Nanobody substitutions at the surface of a peptidylprolyl isomerase

The nanobody studied here covers a patch of beta strands and surrounding loops on its target, a peptidylprolyl isomerase from Mycobacteriales. The strands present hydrophobic side chains beside an arginine and a glutamine, while the loops offer many small residues, a histidine and an aspartate.

Target sequence: MLAAPAFLAVAALAASCSSGTAAQSAPGAAGITCSYPDSGSPARPVDRPGSLNVPGYGTVPATLRTSAGEIGLTLDRSSAPCAVHSFASLVRQKYFVHTPCHRLTVPPAPVSLLQCGDPTGTGAGGPGYAVQDEPPTGLVPADGDPGAVVYPRGTVALSNHGVPDSGGSQFFLVYQDSPLPPTFSVLGQVDAASLPVLDAIVEAGADSATSPGDGHPLTPVTLQAVVLPAG

Starting nanobody: EVQLVESGGGLVQAGGSLRLSCAASGFTFSDRDMGWYRQAPGKQRVVVASILPDGHTLYPDSVKGRFTISRDNAKNTVYLQMNSLKPEDTAVYYCAKSRALDGSVGIHWGQGTQVTVSS

Co-folded model of the target and the binder:
Amino acid sequence: MLAAPAFLAVAALAASCSSGTAAQSAPGAAGITCSYPDSGSPARPVDRPGSLNVPGYGTVPATLRTSAGEIGLTLDRSSAPCAVHSFASLVRQKYFVHTPCHRLTVPPAPVSLLQCGDPTGTGAGGPGYAVQDEPPTGLVPADGDPGAVVYPRGTVALSNHGVPDSGGSQFFLVYQDSPLPPTFSVLGQVDAASLPVLDAIVEAGADSATSPGDGHPLTPVTLQAVVLPAG
Amino acid sequence: EVQLVESGGGLVQAGGSLRLSCAASGFTFSDRDMGWYRQAPGKQRVVVASILPDGHTLYPDSVKGRFTISRDNAKNTVYLQMNSLKPEDTAVYYCAKSRALDGSVGIHWGQGTQVTVSS
């Protein structure tokens, strides 16, 4: 009887104008339930993050300490709360330590990105669990490509394997506006002061190990550590 | 320079099976994700399978349990075994190099192979 009336469904479901159910003062401030199902074998031992009460707001500063210099990031939980939660969990577990940035695309490749976060360096490695897709909203459609949106210079996004909900630990930094499918969860942004470090990596070039402009950084880039603030 | 050549398509009755093959050249095959996409008339290309360099496979729900992607790194070949075919599986099937990270503009495709499933 209560489930039949559209008014009860609206009242019961509308109490969640955001996905949050905890006591909160603003929309989108409530904890989120995330899904991290088993997917493949982990590149190295790591526990999946907790699925419950994931923060849906706030920024998370992170520093990639690389062999090419430090790259500061500002991650945005409101953009991709489950992906940012997973990234932070992997960082705290030292998953990324001594992990290469295994792929760099430069002209004539059609996208401009540095890809990191696979301890195996092969492009196949992940944390043994999948991260649900949290596709971006508000990116501009790419002219001449109806399946693409523009990821602006400085974007940090979670990589995936082309199938829905296939993201893991790999992520990419966009160094020049790039048309890509709207399927990559945006974790946040490279800090403006750190863009010159990313640009220097790009200027050193990439081989064409896979195809023209698509290969490994010619000067190897290794994540020596990834640092989050305490607390 | 990147070349992907699909084969194995054809006409099959519902409930039947087909095996698609894709010969790849012009890149380092063993270190890239490979995939199969399909495009039904009037629709966009959509992924039906992905296989990672280590052999791990991924499928959307629409084909999970019916389609199996595999690869032979020694032969630079990727396969799609399609079982329990339905009329809605009718499409041109494309072998694809790399994940969606290449972007829709830069994804390397073959010419495709037609699969037609009749009732």

Residues are numbered sequentially along each chain, without an antibody numbering scheme. All structures and outcomes come from computational prediction, and none is measured. Each variant is compared with the parent sequence, the best design so far, and its substitutions carry forward only where stated. Substitutions are always in the binder.

1. What does Asp102Thr do in CDR3? Result: The variant is a far poorer predicted binder. Asp102 forms a salt bridge with target Arg103, though it also lies near the like-charged target Asp214. The variant cannot be placed reliably on the target. This parent may depend on the bridge, or branched threonine may fit badly here.

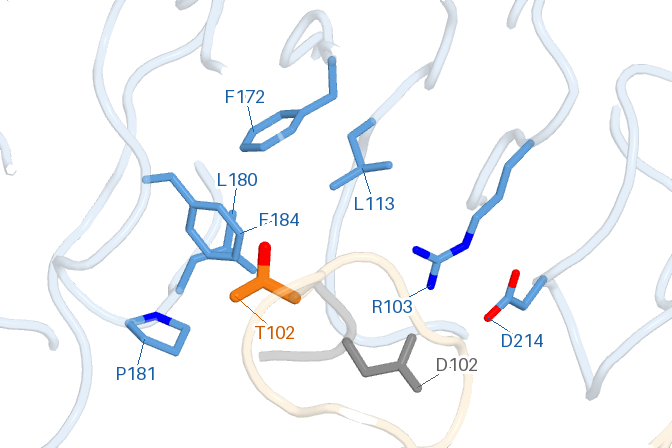
Asp102Thr overlaid on the parent's pose, with the old side chain gray, the new one orange, and target residues including Arg103 and Asp214 blue. Dashes in these pictures mark polar contacts in a single prediction; a bond that most other predictions lack is treated as absent in the text.

2. How does His56Leu fare in CDR2? Result: It makes a much poorer predicted binder. His56 rests against Gly40 in a target loop, whereas the leucine variant has no dependable binding geometry. A flat, polar ring may suit this stretch of backbone better than a branched hydrocarbon.

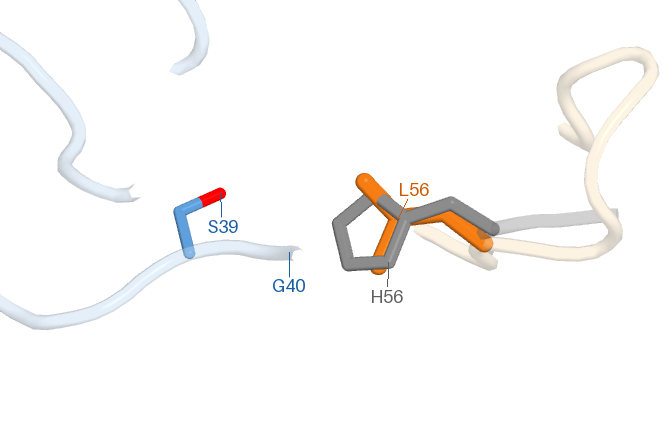
His56Leu beside target Ser39 and Gly40.

3. What follows from Leu52Tyr/Ser104Thr? Result: This pair yields a far poorer predicted binder. Leu52 in CDR2 lies against target Ala124 and His161, while Ser104 in CDR3 only grazes target Asp145 and Pro181. Tyrosine may be too bulky, but the variant's placement is uncertain and neither substitution is tested alone.

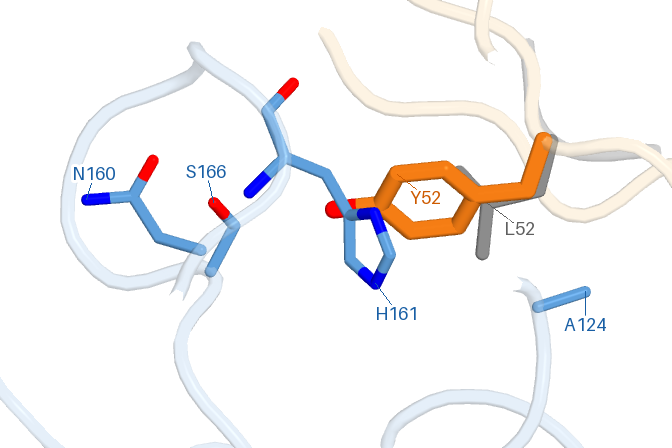
Leu52Tyr overlaid on the parent's pose, near target Ala124 and His161.

4. What is the effect of Arg32Tyr in CDR1? Result: The variant is a comparable predicted binder. Arg32 hydrogen-bonds to target Thr210 but sits near the positive target Arg103. Tyrosine merely brushes target Ala209, and the binder shifts, losing the bond from Ser50 to the target His161 backbone and the contact of Val105 with target Pro110. Relief of charge repulsion may offset these losses.

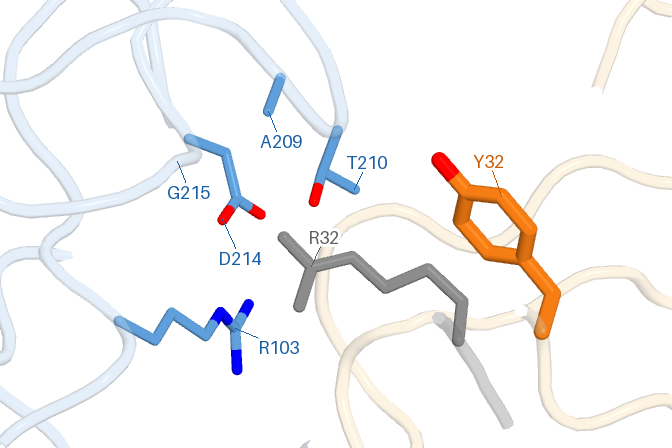
Arg32Tyr with target Arg103, Ala209 and Thr210.

5. How does Thr28Phe/Leu101His compare? Result: It is a much poorer predicted binder. Thr28 in CDR1 hardly reaches target Ala209, while Leu101 in CDR3 sits against the target's strands at Gln115 and Phe172. No reliable complex emerges. Polar histidine may suit that partly hydrophobic site badly, although Phe28 could also contribute.

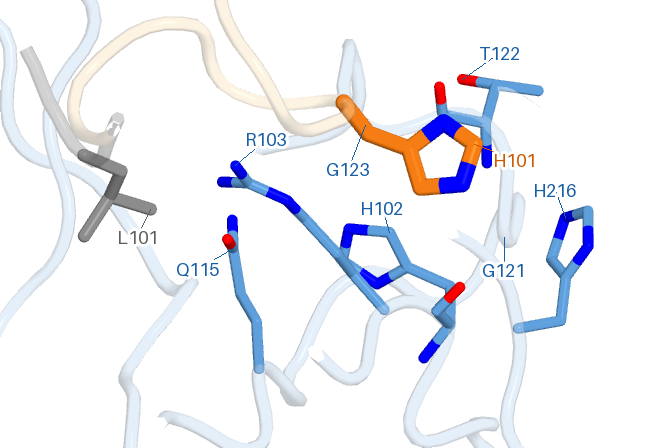
Leu101His overlaid on the parent's pose, with target His102, Arg103 and Gln115.

6. What happens with Asp54Ile/Leu101Gln? Result: Again the variant is a far poorer predicted binder. In the parent sequence, Asp54 of CDR2 touches target Ala124, and Leu101 meets the strands. The new contacts are uncertain. Both polar replacements of Leu101 suggest a need for hydrophobic packing, but each comes with another substitution.

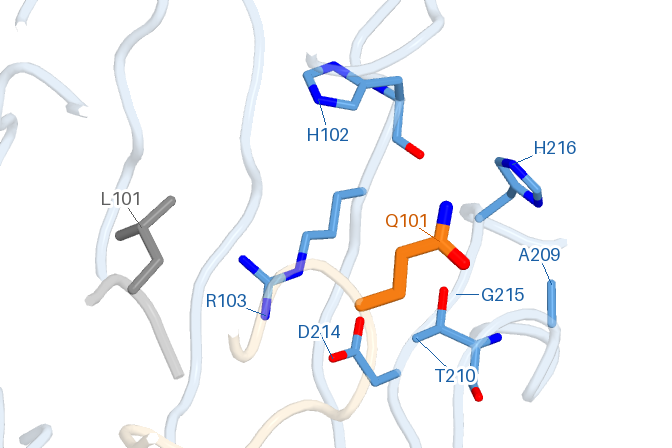
Leu101Gln overlaid on the parent's pose, with target Arg103, Thr210 and Asp214.

7. What does Asp102Phe/Gly106Tyr do in CDR3? Result: A poorer predicted binder follows. The pair removes the charge that meets target Arg103 and enlarges a glycine that skims target Pro110. Two aromatic rings may crowd the loop, but without a trustworthy placement the cause stays open.

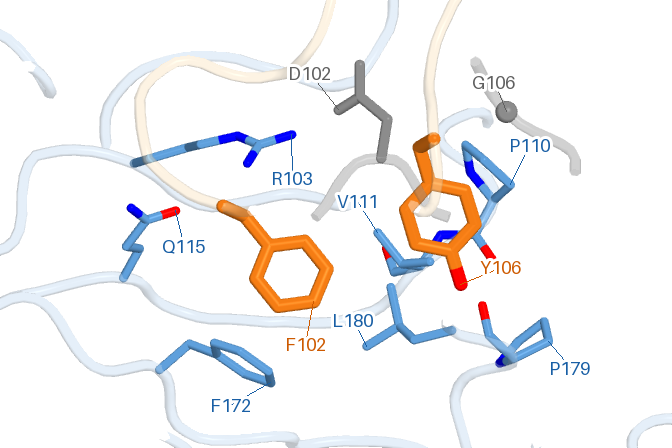
Asp102Phe/Gly106Tyr overlaid on the parent's pose, near target Arg103, Pro110 and Leu180.

8. How does Ser50Arg fare in CDR2? Result: The variant is a far better predicted binder and becomes the parent sequence. Arginine keeps serine's hydrogen bond to the target His161 backbone and adds packing against target Gly162 and Val163. As the binder shifts, His56 bonds to the target Gly40 backbone, Arg99 forms a salt bridge with target Asp214, and the Leu101 backbone bonds to target Arg103. Binder Asp33 loses its bond to target His161, and Pro53 draws away from target Ala124. The longer side chain appears to seat the whole interface more favorably.

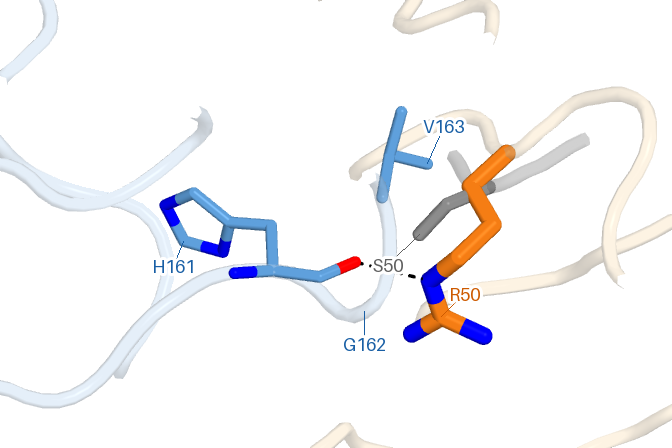
Ser50Arg beside target His161, Gly162 and Val163.

9. What follows from Arg50Ser/Arg99Gln? Result: This is a poorer predicted binder. Ser50 keeps the backbone bond but gives up packing against target Gly162 and Val163. In CDR3, Gln99 trades the salt bridge with target Asp214 for a hydrogen bond to target Arg103. Binder Asp33 regains its bond, while His56 loses its hold on target Ser39 and Gly40. Given variant 8, shortening residue 50 probably contributes.

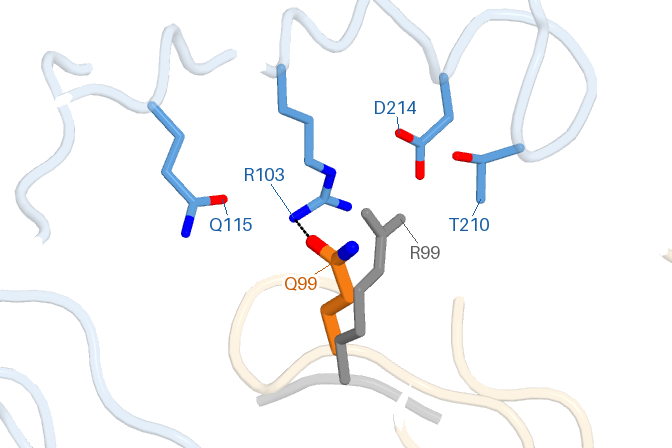
Arg99Gln with target Arg103, Thr210 and Asp214.

10. What is the effect of Pro53His/Val105Trp? Result: The pair gives a better predicted binder, and both substitutions carry forward. Pro53 in CDR2 scarcely meets target Ala124, whereas histidine rests against it and hydrogen-bonds to target Thr122. Trp105 in CDR3 retains valine's contact with target Pro110. Binder Asp54 and Leu58 gain packing, while Leu101 loses its bond to target Arg103 and its contact with target Leu180. Larger rings may fill the interface better, though neither can be credited alone.

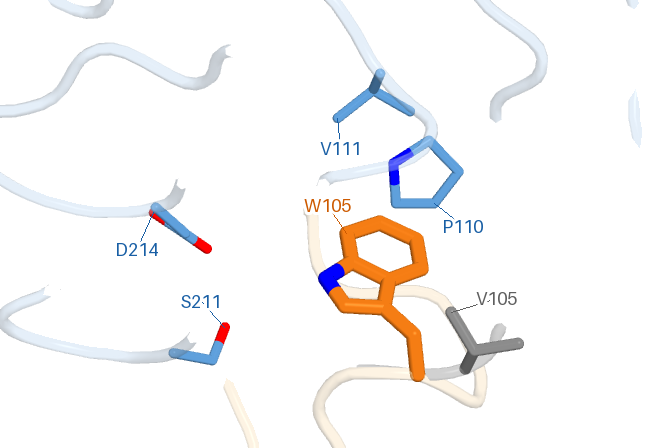
Val105Trp near target Pro110, Val111 and Asp214.

11. How does Arg50Lys compare? Result: As a predicted binder it is about level with the parent sequence, so Arg50 stays. Lysine preserves the bond to the target His161 backbone and the packing against target Val163, though not Gly162. A long, positive side chain seems to matter more than arginine's particular tip.

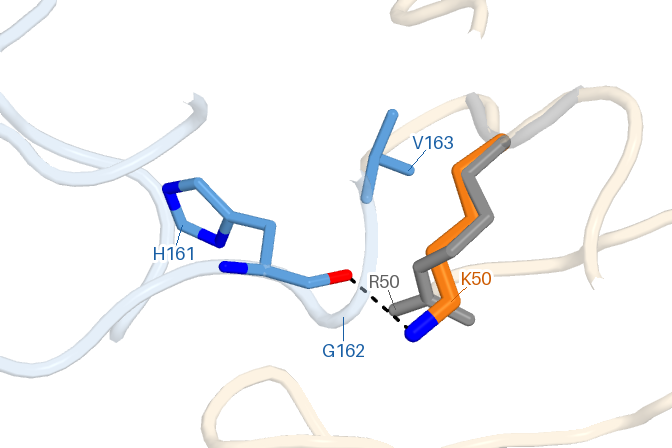
Arg50Lys beside target His161, Gly162 and Val163.

12. What happens with Arg99His? Result: The variant is a similar predicted binder, and Arg99 remains. Arginine lies against target Arg103 and Thr210 and pairs with target Asp214, while histidine only grazes Thr210. The salt bridge may bring little net benefit because it holds a positive charge beside Arg103.

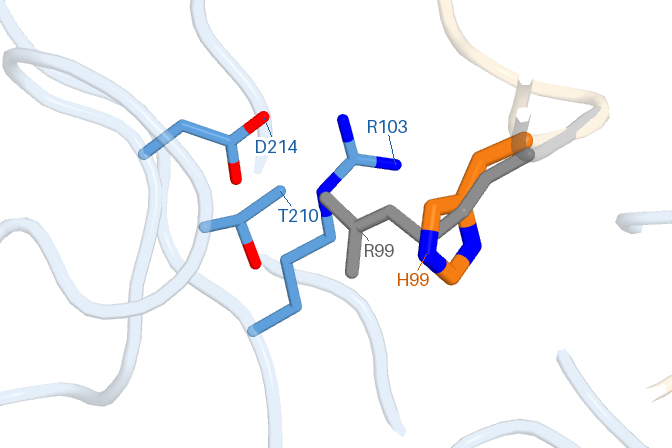
Arg99His with target Arg103, Thr210 and Asp214.

13. What does Leu58Thr do in CDR2? Result: It produces a far poorer predicted binder. Leu58 nestles against target His161, Val163 and Ser166, and the threonine variant has no reliable placement. The shorter, more polar side chain probably cannot cover this loop as leucine does.

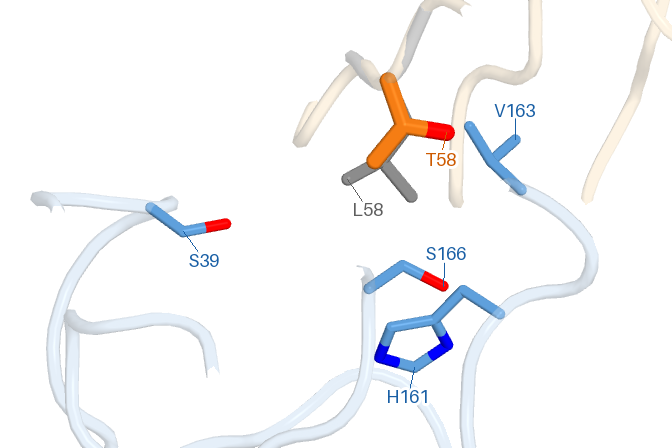
Leu58Thr overlaid on the parent's pose, near target His161, Val163 and Ser166.

14. How does Asp54Asn/Asp102Gly fare? Result: It is a better predicted binder and becomes the parent sequence. Asn54 keeps the contact with target Ala124. Gly102 just brushes target Leu180, giving up both the salt bridge to target Arg103 and the repulsion from target Asp214. Neighboring Leu101 regains its backbone bond to Arg103 and its packing against Leu180, while Leu58 leaves target Ser166. Glycine may let CDR3 settle, although its effect cannot be separated from that of Asn54. In this parent, the bridge is dispensable.

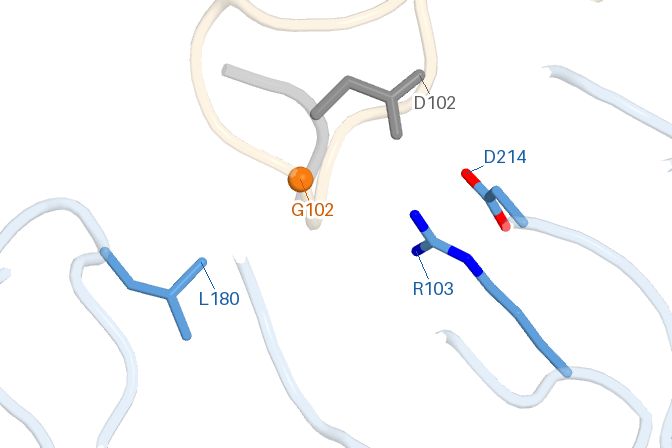
Asp102Gly with target Arg103, Leu180 and Asp214.

15. What follows from Arg50Ser/Trp105Ile? Result: The pair makes a poorer predicted binder. Ser50 retains only glancing contact with target His161 and Val163. Trp105 spans target Thr105, Ala109, Pro110, Val111 and Asp214 in the parent sequence, but the binder shifts and isoleucine meets target Leu180 and Phe184 instead. Binder Arg99 and Ala100 lose packing, while Leu58 and Leu101 gain some. Either reduction in size could contribute.

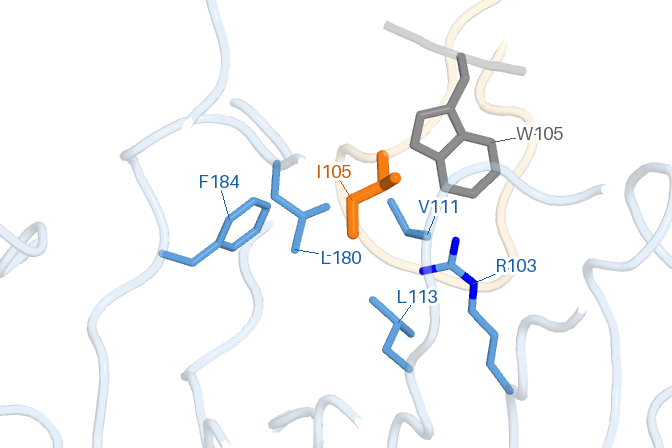
Trp105Ile with the parent overlaid on the variant's pose, near target Val111, Leu180 and Phe184.

The best design overall is variant 14, which carries Ser50Arg/Pro53His/Asp54Asn/Asp102Gly/Val105Trp. It is a far better predicted binder than the starting nanobody, and its interface is modelled with confidence.

Final nanobody: EVQLVESGGGLVQAGGSLRLSCAASGFTFSDRDMGWYRQAPGKQRVVVARILHNGHTLYPDSVKGRFTISRDNAKNTVYLQMNSLKPEDTAVYYCAKSRALGGSWGIHWGQGTQVTVSS

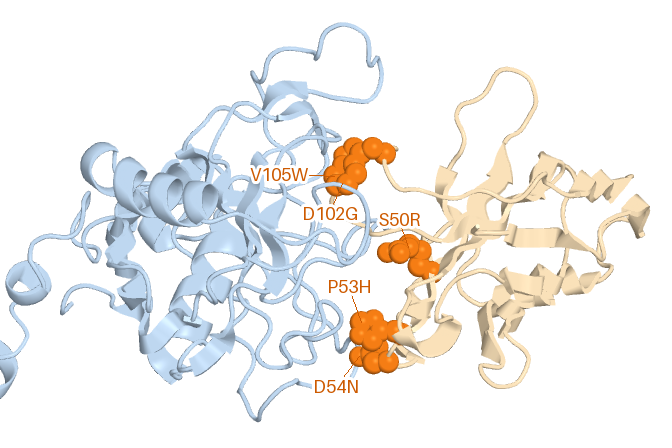
The whole final complex, with the target pale blue, the binder pale orange, and side chains that differ from the start as orange spheres.

The predictions favor a binder whose CDR2 covers the target loop from His161 to Val163. The clearest preferences are a long, positive side chain at binder position 50, either arginine or lysine, and leucine over threonine at 58. They also favor histidine over leucine at 56, where it hydrogen-bonds to target Ser39 and Gly40.

Paired substitutions give more tentative support to binder Leu52, His53 and Asn54 around target Ala124. The same holds in CDR3 for hydrophobic Leu101 against target Leu113, Phe172, Leu180 and Phe184, flexible Gly102 beside it, and broad Trp105 over target Pro110. Binder positions 32 and 99, near target Arg103, each tolerate the loss of arginine.

The predictions disfavor shortening residue 50 or 58 and placing threonine at 102. With less certainty, they also argue against polar side chains at 101 and bulky aromatic rings at 52, 102 or 106.